The target, a restriction endonuclease from Actinomycetes, has this sequence: MSRTTVLYDPDGHIEAELPLDRTTHQCLIKAVLAWKGDPGLQAADYHQIALQLTGAARSVATDVRRAAGRLPERRAARALAEYVLDDADQRLAAPLEGTAGCAQERARIVRSLYERLDRLTELAPAPAS

The starting binder is an antibody Fv: VH: EVQLVQSGAEVKKPGSSVKVSCKASGGTFSSYDLSWVRQAPGQGLEWMGVIYPGPDDTNYAQKFQGRVTITADESTSTAYMELSSLRSEDTAVYYCARSPIMNVGVHSWGQGTLVTVSS VL: NFMLTQPHSVSESPGKTVTISCTRSSGSIDDLIIQWYQQRPGSAPTTVIYEWDRRPSGVPDRFSGSIDSSSNSASLTISGLKTEDEADYYCQSRGSRDDPDVFGGGTKLTVL

Structure prediction before any mutation:
Amino acid sequence: MSRTTVLYDPDGHIEAELPLDRTTHQCLIKAVLAWKGDPGLQAADYHQIALQLTGAARSVATDVRRAAGRLPERRAARALAEYVLDDADQRLAAPLEGTAGCAQERARIVRSLYERLDRLTELAPAPAS
Amino acid sequence: EVQLVQSGAEVKKPGSSVKVSCKASGGTFSSYDLSWVRQAPGQGLEWMGVIYPGPDDTNYAQKFQGRVTITADESTSTAYMELSSLRSEDTAVYYCARSPIMNVGVHSWGQGTLVTVSS
Amino acid sequence: NFMLTQPHSVSESPGKTVTISCTRSSGSIDDLIIQWYQQRPGSAPTTVIYEWDRRPSGVPDRFSGSIDSSSNSASLTISGLKTEDEADYYCQSRGSRDDPDVFGGGTKLTVL
Repeated sequence: MSRTTVLYDPDGHIEAELPLDRTTHQCLIKAVLAWKGDPGLQAADYHQIALQLTGAARSVATDVRRAAGRLPERRAARALAEYVLDDADQRLAAPLEGTAGCAQERARIVRSLYERLDRLTELAPAPAS
Repeated sequence: EVQLVQSGAEVKKPGSSVKVSCKASGGTFSSYDLSWVRQAPGQGLEWMGVIYPGPDDTNYAQKFQGRVTITADESTSTAYMELSSLRSEDTAVYYCARSPIMNVGVHSWGQGTLVTVSS
Repeated sequence: NFMLTQPHSVSESPGKTVTISCTRSSGSIDDLIIQWYQQRPGSAPTTVIYEWDRRPSGVPDRFSGSIDSSSNSASLTISGLKTEDEADYYCQSRGSRDDPDVFGGGTKLTVL
């Protein structure tokens, strides 16, 4: 029996305050993106999944902003991160729909934000002490 | 996994217009910028402009400003490039290219559309 | 507003290494996202390097990219050169959303 309870967090405000749970996010992304054709869920189920992925996207975006802030201003990597964040914000502002397509699009946003975070971490590692 | 399929070759007379289509399959159409690039015979790649589907904002190279119109139809996942007042030097292969924001750097290119302008 | 300058042609023997430069005429190379494309005759371009030094899936690791701030240039390096690497190579930059993309003039690679 799954113990994953989906919190109602439509704007990702609660999840953005928590440390990243990358394992949980990646499991959800993998499951949602594995759907082929219609998985047969109800619109309310798709809507709830999209809500959880929206919260995940907001949480990862916060860490992307933080990592980008460690780069020098005007460096292309920082500018790219800011552009990617603006695009994600615009796409997440669209109304949530109870469709598999909406959930999958949100999963792709979360996956892309993780890829961006990993690249920024590679380019701007924490200082050695 | 996203494919870009362009319309077929065209032969045009000087002074006319051409409209080339680029249909995207796979992925969400509005998640990507879509650019048009041309290549005259024996020449390099020349950027013509870009559209950001959704708001449908466009940005055109100054050389083509006033002659080029780039549009998109989200319902059919198809972008269009129309070039007017054609001249012989507009003879080229015209490419559409996806400019992915979230997966920066992995471009998908259409197969190209040869437009020949001859009298 | 700026140009990306590439050598017109380069040549080298199989098994050797070539480097193709892409020099920014004004402003800093560090402000650009640099990508590299391979174009074989009669074919559409394909991406061999993105985000300065990353390879798409399926591109051999003998292709590498780099940035050199002191020479204000990007470079594509192909080691272990093979005859199938003979093609035209283009660098490209993408600036801000309101700026045009810029292509280098292209470099013909000949494998002797």

The site is largely helical and mixes nonpolar and charged side chains. Numbering is sequential along each chain; binder residues are marked VH or VL, and unmarked residues belong to the target. All structures and outcomes described here are computed predictions that have not been verified by measurement.

Initially, CDR-L2 gathers around target Arg119: VL Glu51 and VL Asp53 form salt bridges with it, while VL Trp52 and VL Arg54 lie against it. In CDR-L1, VL Asp30 shares a backbone hydrogen bond with Ala76, and VL Ile33 meets Leu80. VH Ile101 in CDR-H3 rests on Tyr83, and CDR-H1 hydrogen bonds to Glu105. This design is the current lead until another surpasses it.

VH M102L + VL D31W is predicted to underperform the current lead. Originally, VH Met102 in CDR-H3 only grazes Asp87 and Arg91, and VL Asp31 in CDR-L1 grazes Arg74, Arg75 and Ala76. The variant cannot be placed reliably on the target. Trading an acid for a bulky ring beside the arginines may be unfavorable, but neither substitution is tested alone.

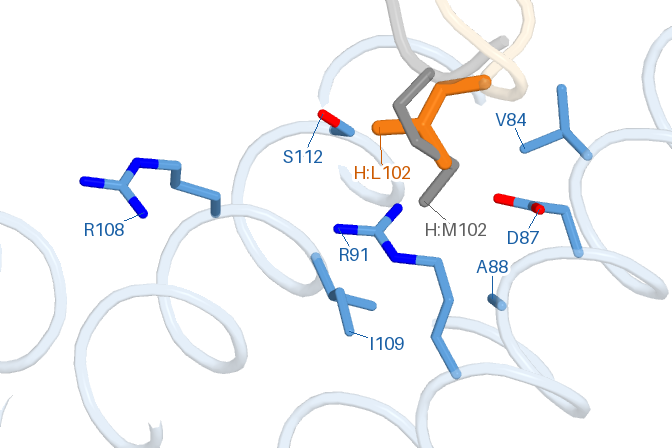
VH M102L overlaid on the earlier pose near target Val84, Asp87 and Arg91, with the old side chain gray, the new one orange and target residues blue. Only one of the repeated predictions is pictured each time, with dashes for its possible hydrogen bonds; the description keeps to bonds found in a majority of the models.

VL D31M + VL R94I produces weaker predicted binding. The design removes the acid near Arg74 and Arg75, along with a CDR-L3 arginine that skims Tyr83. Both old contacts are marginal and no dependable pose emerges, so the contacts do not explain the decline.

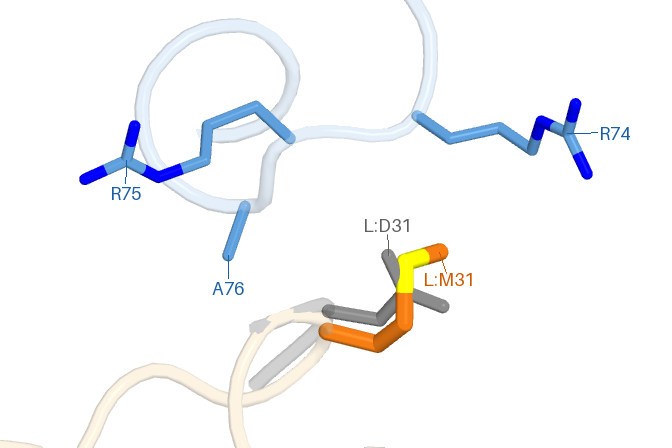
VL D31M beside target Arg74, Arg75 and Ala76.

The modelled interface for VL E51D + VL R54K is far worse than that of the current lead. VL Glu51 normally touches Leu80 and forms salt bridges with Arg116 and Arg119, while VL Arg54 lies against Arg119 despite their like charges. Both substitutions preserve charge, yet the binding orientation becomes uncertain, suggesting that reach and shape also matter here.

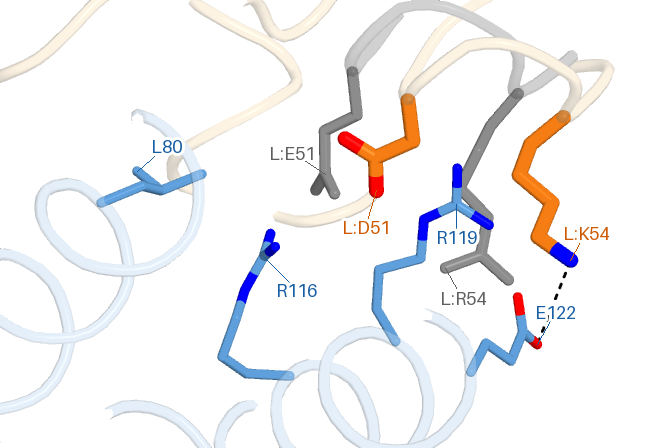
VL E51D + VL R54K with target Leu80, Arg116, Arg119 and Glu122.

Predicted affinity after VL D31G + VL W52P stands far below that of the current lead. The VL Trp52 ring that covers Ala76, Ala77 and Arg119 is gone, and the new contacts cannot be assigned. Lost packing is a plausible cause, although glycine and proline could also reshape their loops.

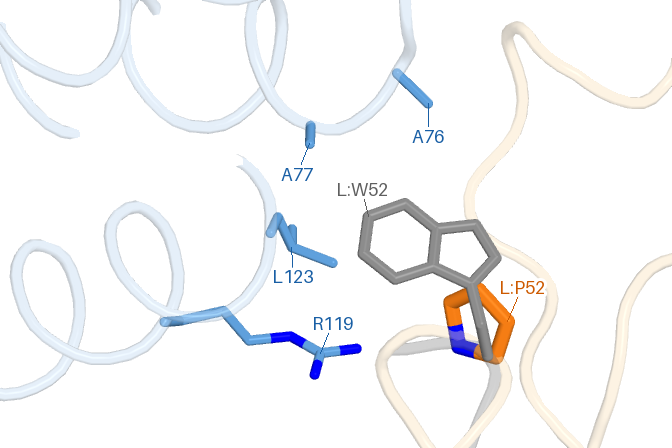
VL W52P overlaid on the earlier pose near target Ala76, Ala77, Arg119 and Leu123.

VH T28D + VL D31K is expected to reduce binding. VH Thr28 in CDR-H1 originally hydrogen bonds to Glu105. The variant has no trustworthy pose, but in the old geometry each substitution invites repulsion, placing an acid beside Glu105 and a lysine near Arg74 and Arg75.

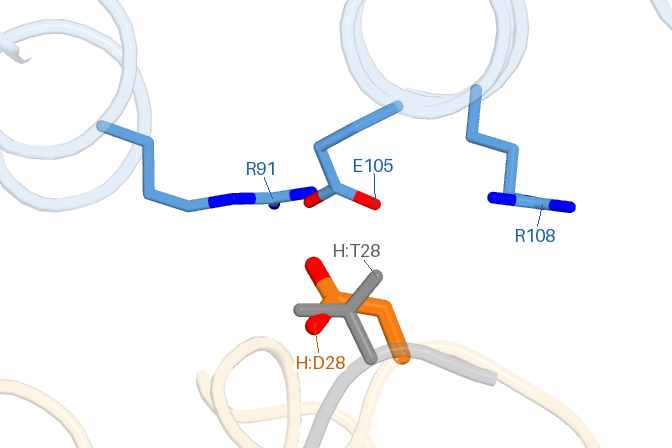
VH T28D overlaid on the earlier pose near target Arg91, Glu105 and Arg108.

With VH Y52A + VH N103D, modelled engagement with the target remains about steady. VH Tyr52 in CDR-H2 only brushes Tyr83, and the alanine makes no lasting contact, so the ring appears dispensable. VH Asn103 in CDR-H3 lightly touches Ser112 and Glu115, whereas the aspartate sits near the like charge of Glu115. Neither substitution is kept.

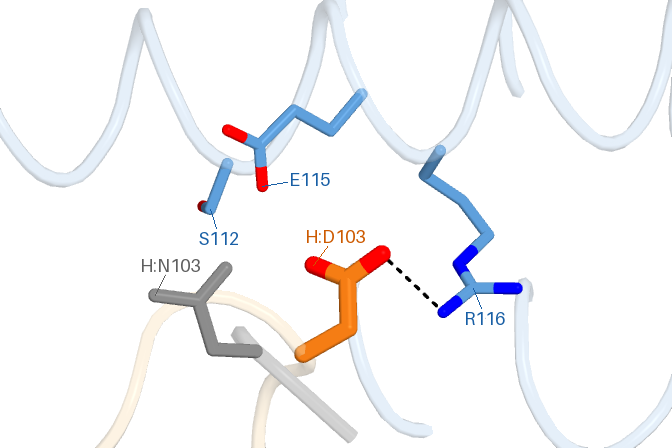
VH N103D beside target Ser112, Glu115 and Arg116.

VH M102L + VL S96I is predicted to outperform the current lead by a wide margin. VH Leu102 nestles against Tyr83, Val84 and Asp87, where methionine made only glancing contact. In CDR-L3, a serine with no stable partner becomes VL Ile96, which covers Ala79, Leu80 and Tyr83. Neighboring VL Arg97 gains a salt bridge with Asp86. Burial of this nonpolar helix face by both loops probably drives the gain, though their shares are not separable. The leucine also appeared in a weaker design, showing that a pair can fail without ruling out each member. Both substitutions are carried forward.

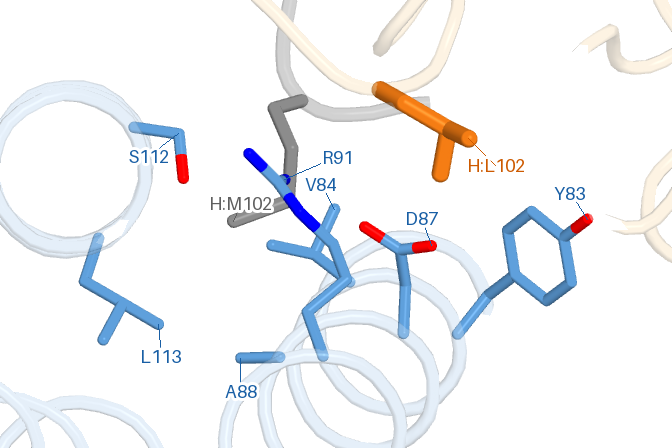
VH M102L with target Tyr83, Val84, Asp87 and Ser112.

VH N103P + VL I96T produces much weaker predicted binding. VH Asn103 has little contact to lose, but VL Ile96 sits on Ala79, Leu80 and Tyr83, a patch that should suit the smaller, more polar threonine less well. Proline may also distort CDR-H3. With no settled pose, either explanation remains open.

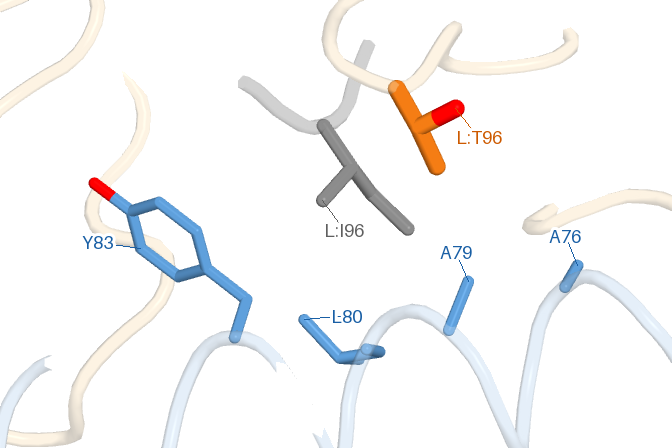
VL I96T with target Ala76, Ala79, Leu80 and Tyr83.

The computed interface for VH I101R + VL E51R is far poorer than that of the current lead, and its geometry is unresolved. VH Ile101 rests on Leu80 in the lead, and VL Glu51 pairs with Arg116 and Arg119. The arginines would put charge against a nonpolar side chain and turn attraction into repulsion.

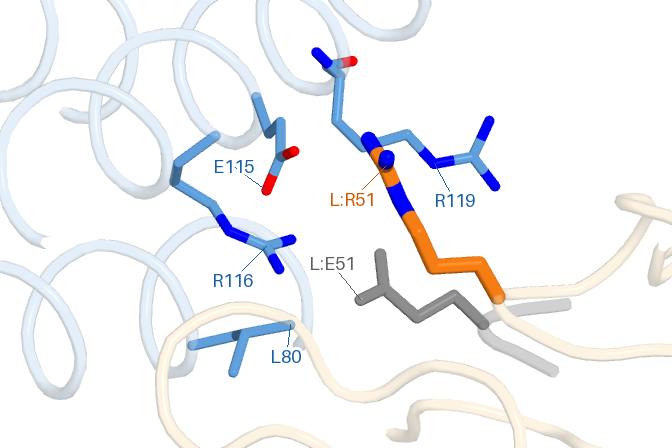
VL E51R overlaid on the earlier pose near target Leu80, Arg116 and Arg119.

Predicted affinity after VH S31D + VH L102R stands roughly level with that of the current lead. VH Ser31 has no steady partner in the lead, while the aspartate forms salt bridges with Arg108 and Arg111. VH Arg102 keeps contact with Tyr83 and pairs with Asp87 but gives up Val84, and VH Val104 leaves Glu115. The new charge pairs may simply offset lost packing, and the lead is unchanged.

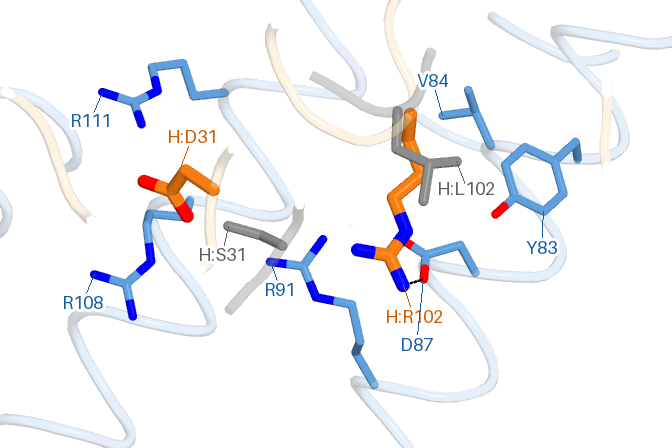
VH S31D + VH L102R with target Tyr83, Val84, Asp87, Arg108 and Arg111.

VL E51W + VL R54A is expected to reduce binding sharply. It removes the charges through which VL Glu51 holds Arg116 and Arg119 and VL Arg54 now pairs with Glu122. No reliable pose results, consistent with CDR-L2 depending on complementary charge.

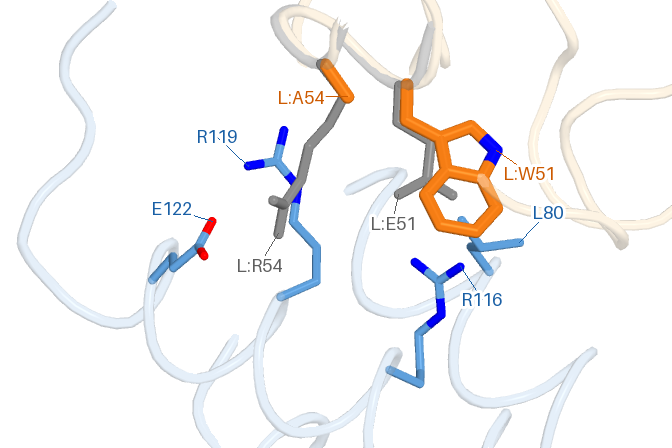
VL E51W + VL R54A overlaid on the earlier pose near target Arg116, Arg119 and Glu122.

With VL I33Q + VL W52Q, modelled engagement fades. VL Gln33 retains the isoleucine's contact with Leu80 and adds packing and a hydrogen bond at Ala76. VL Gln52, however, keeps none of the tryptophan's hold on Ala76, Ala77 and Arg119, and VH Val104 loses Glu115. The missing ring seems the likelier cause.

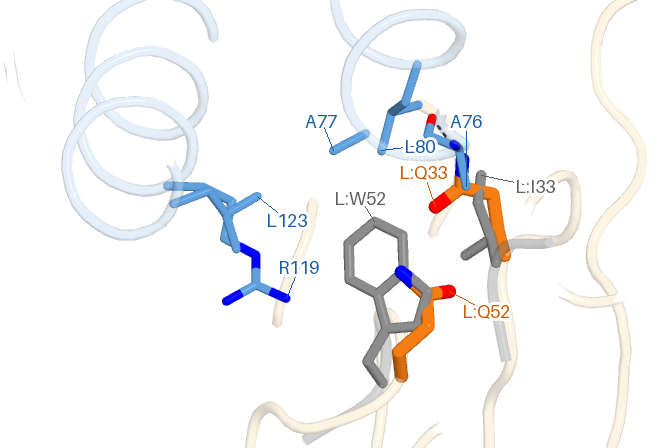
VL I33Q + VL W52Q with target Ala76, Ala77, Leu80 and Arg119.

VH Y52Q + VL W52G is predicted to underperform the current lead. VH Gln52 stays peripheral, like the tyrosine, while VL Gly52 abandons the surface that tryptophan covered. VL Asp30 loses its backbone bond to Ala76, and VH Leu102 its packing against Asp87. New contacts from VH Asp33 to Tyr83 and from VL Ile33 to Ala76 apparently do not compensate.

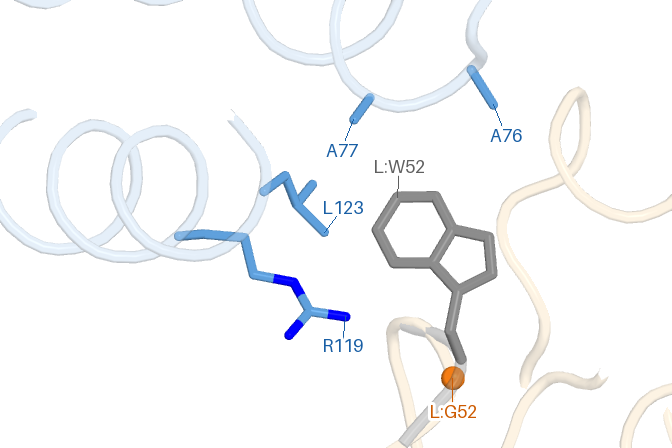
VL W52G with target Ala76, Ala77, Arg119 and Leu123.

VL E51V + VL W52D produces far weaker predicted binding, with no well-defined placement. The design removes both the glutamate paired with Arg116 and Arg119 and the adjacent aromatic ring. An acid moved one position along does not appear to replace them.

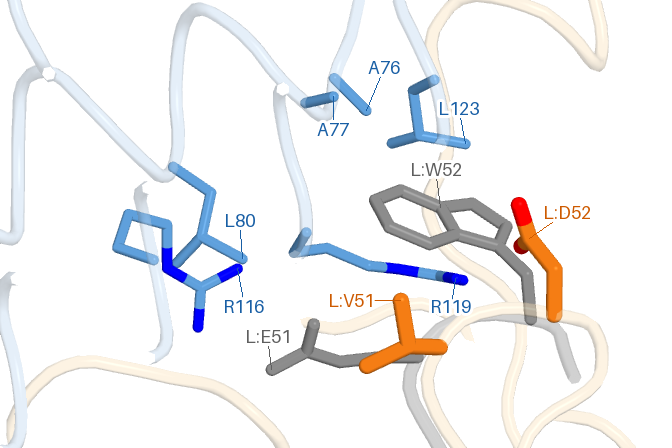
VL E51V + VL W52D overlaid on the earlier pose near target Ala76, Ala77, Arg116 and Arg119.

The modelled interface for VH I101V + VH N103D is better than that of the current lead. The smaller VH Val101 touches Tyr83 as well as Leu80. VH Asp103 forms a salt bridge with Arg111, where asparagine only skimmed Glu115. VH Val104 also gains contact with Arg111, and VL Trp52 with Leu123. The same aspartate earlier lay near Glu115 in a design that brought no gain, so its value may depend on how the surrounding residues position the loop. Both substitutions are carried forward.

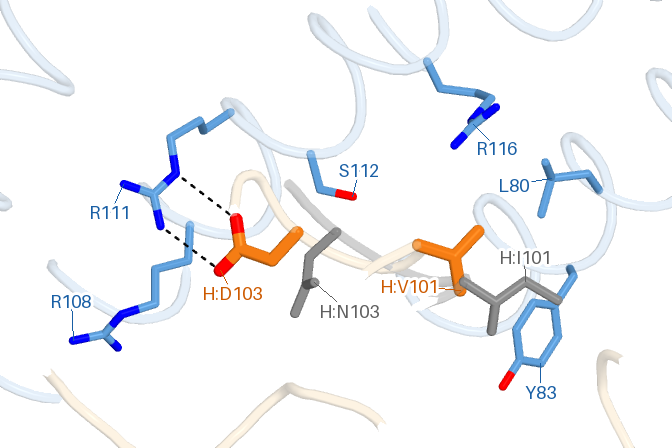
VH I101V + VH N103D with target Leu80, Tyr83, Arg111 and Ser112.

Predicted affinity after VH L102F + VL D31N stands below that of the current lead. VH Phe102 still meets Tyr83, Val84 and Asp87 but lacks the leucine's backbone hydrogen bond to Ser112. VL Asp31 forms a salt bridge with Arg75 in the lead, whereas neutral asparagine merely rests against Arg74. Further away, VH Val101 leaves Leu80, VL Ser28 loses its hydrogen bond to Arg75, and VL Glu51 its salt bridge with Arg119, suggesting a wider shift in fit.

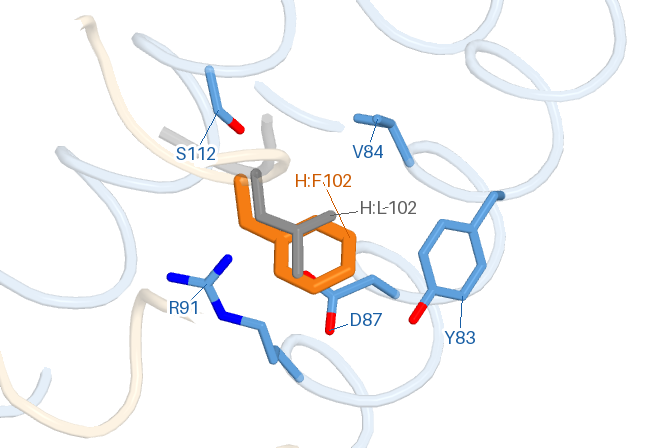
VH L102F with target Tyr83, Val84, Asp87 and Ser112.

VH V104P + VL R97Y is expected to reduce binding. VH Val104 lies against Arg111 and Glu115, while proline only grazes Glu115 and Arg116. VL Tyr97 preserves the arginine's contact with Tyr83 but replaces its Asp86 salt bridge with a hydrogen bond. VH Asp103 comes near the like charge of Glu115, VL Ser28 loses Arg75, and VL Trp52 loses Leu123. Looser packing and poorer charge pairing may both contribute.

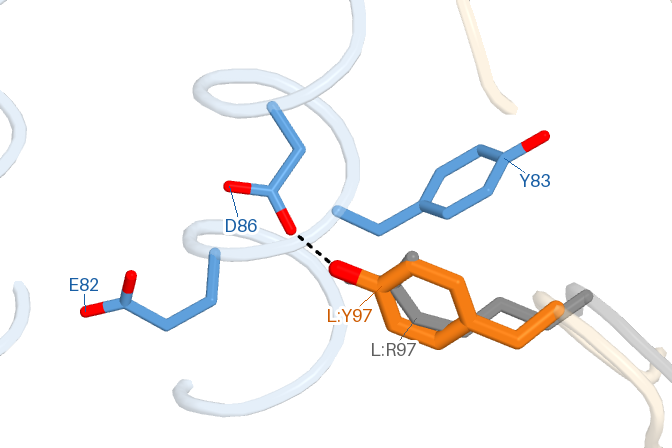
VL R97Y with target Glu82, Tyr83 and Asp86.

The best design overall is VH I101V + VH M102L + VH N103D + VL S96I, which has a confidently modelled interface and is predicted to bind far better than the start.

Its sequence is: VH: EVQLVQSGAEVKKPGSSVKVSCKASGGTFSSYDLSWVRQAPGQGLEWMGVIYPGPDDTNYAQKFQGRVTITADESTSTAYMELSSLRSEDTAVYYCARSPVLDVGVHSWGQGTLVTVSS VL: NFMLTQPHSVSESPGKTVTISCTRSSGSIDDLIIQWYQQRPGSAPTTVIYEWDRRPSGVPDRFSGSIDSSSNSASLTISGLKTEDEADYYCQSRGIRDDPDVFGGGTKLTVL

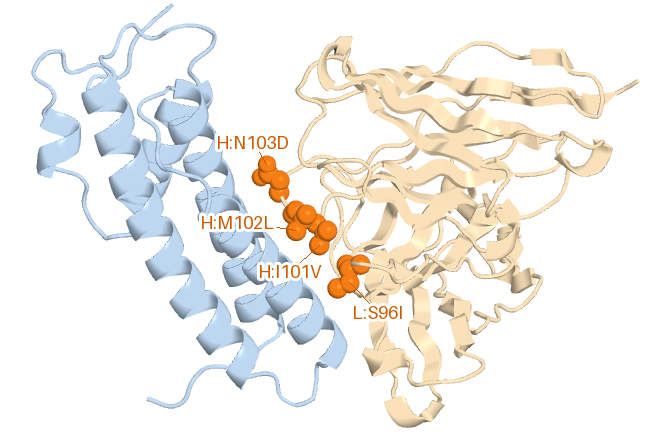
The final complex, with the target pale blue, the binder pale orange and side chains that differ from the start as orange spheres.

The predictions favor a binder that covers the target's Ala79, Leu80, Tyr83 and Val84 with aliphatic side chains: VH Val101, VH Leu102 and VL Ile96, supported by VL Ile33. Arginine at VH 102 is tolerated in one pairing, while the design with phenylalanine fares worse. They also favor an intact CDR-L2, with VL Glu51 reaching Arg116 and Arg119, VL Asp53 pairing with Arg119, and the large ring of VL Trp52 covering Ala76, Ala77 and Leu123. Around this core, the preferred charges complement the target: VH Asp103 meets Arg111, VL Asp31 meets Arg75, VL Arg97 meets Asp86, and VL Arg54 meets Glu115 and Glu122.

The predictions disfavor shortening, neutralizing or reversing VL Glu51, replacing VL Trp52 or VL Asp31, making VL 96 polar, and introducing proline at VH 103 or VH 104. Added salt bridges need not help when packing is lost alongside them. Because every substitution is tested with a partner, these preferences are inferences, best supported where different designs agree, as at VL 31, VL 51 and VL 52.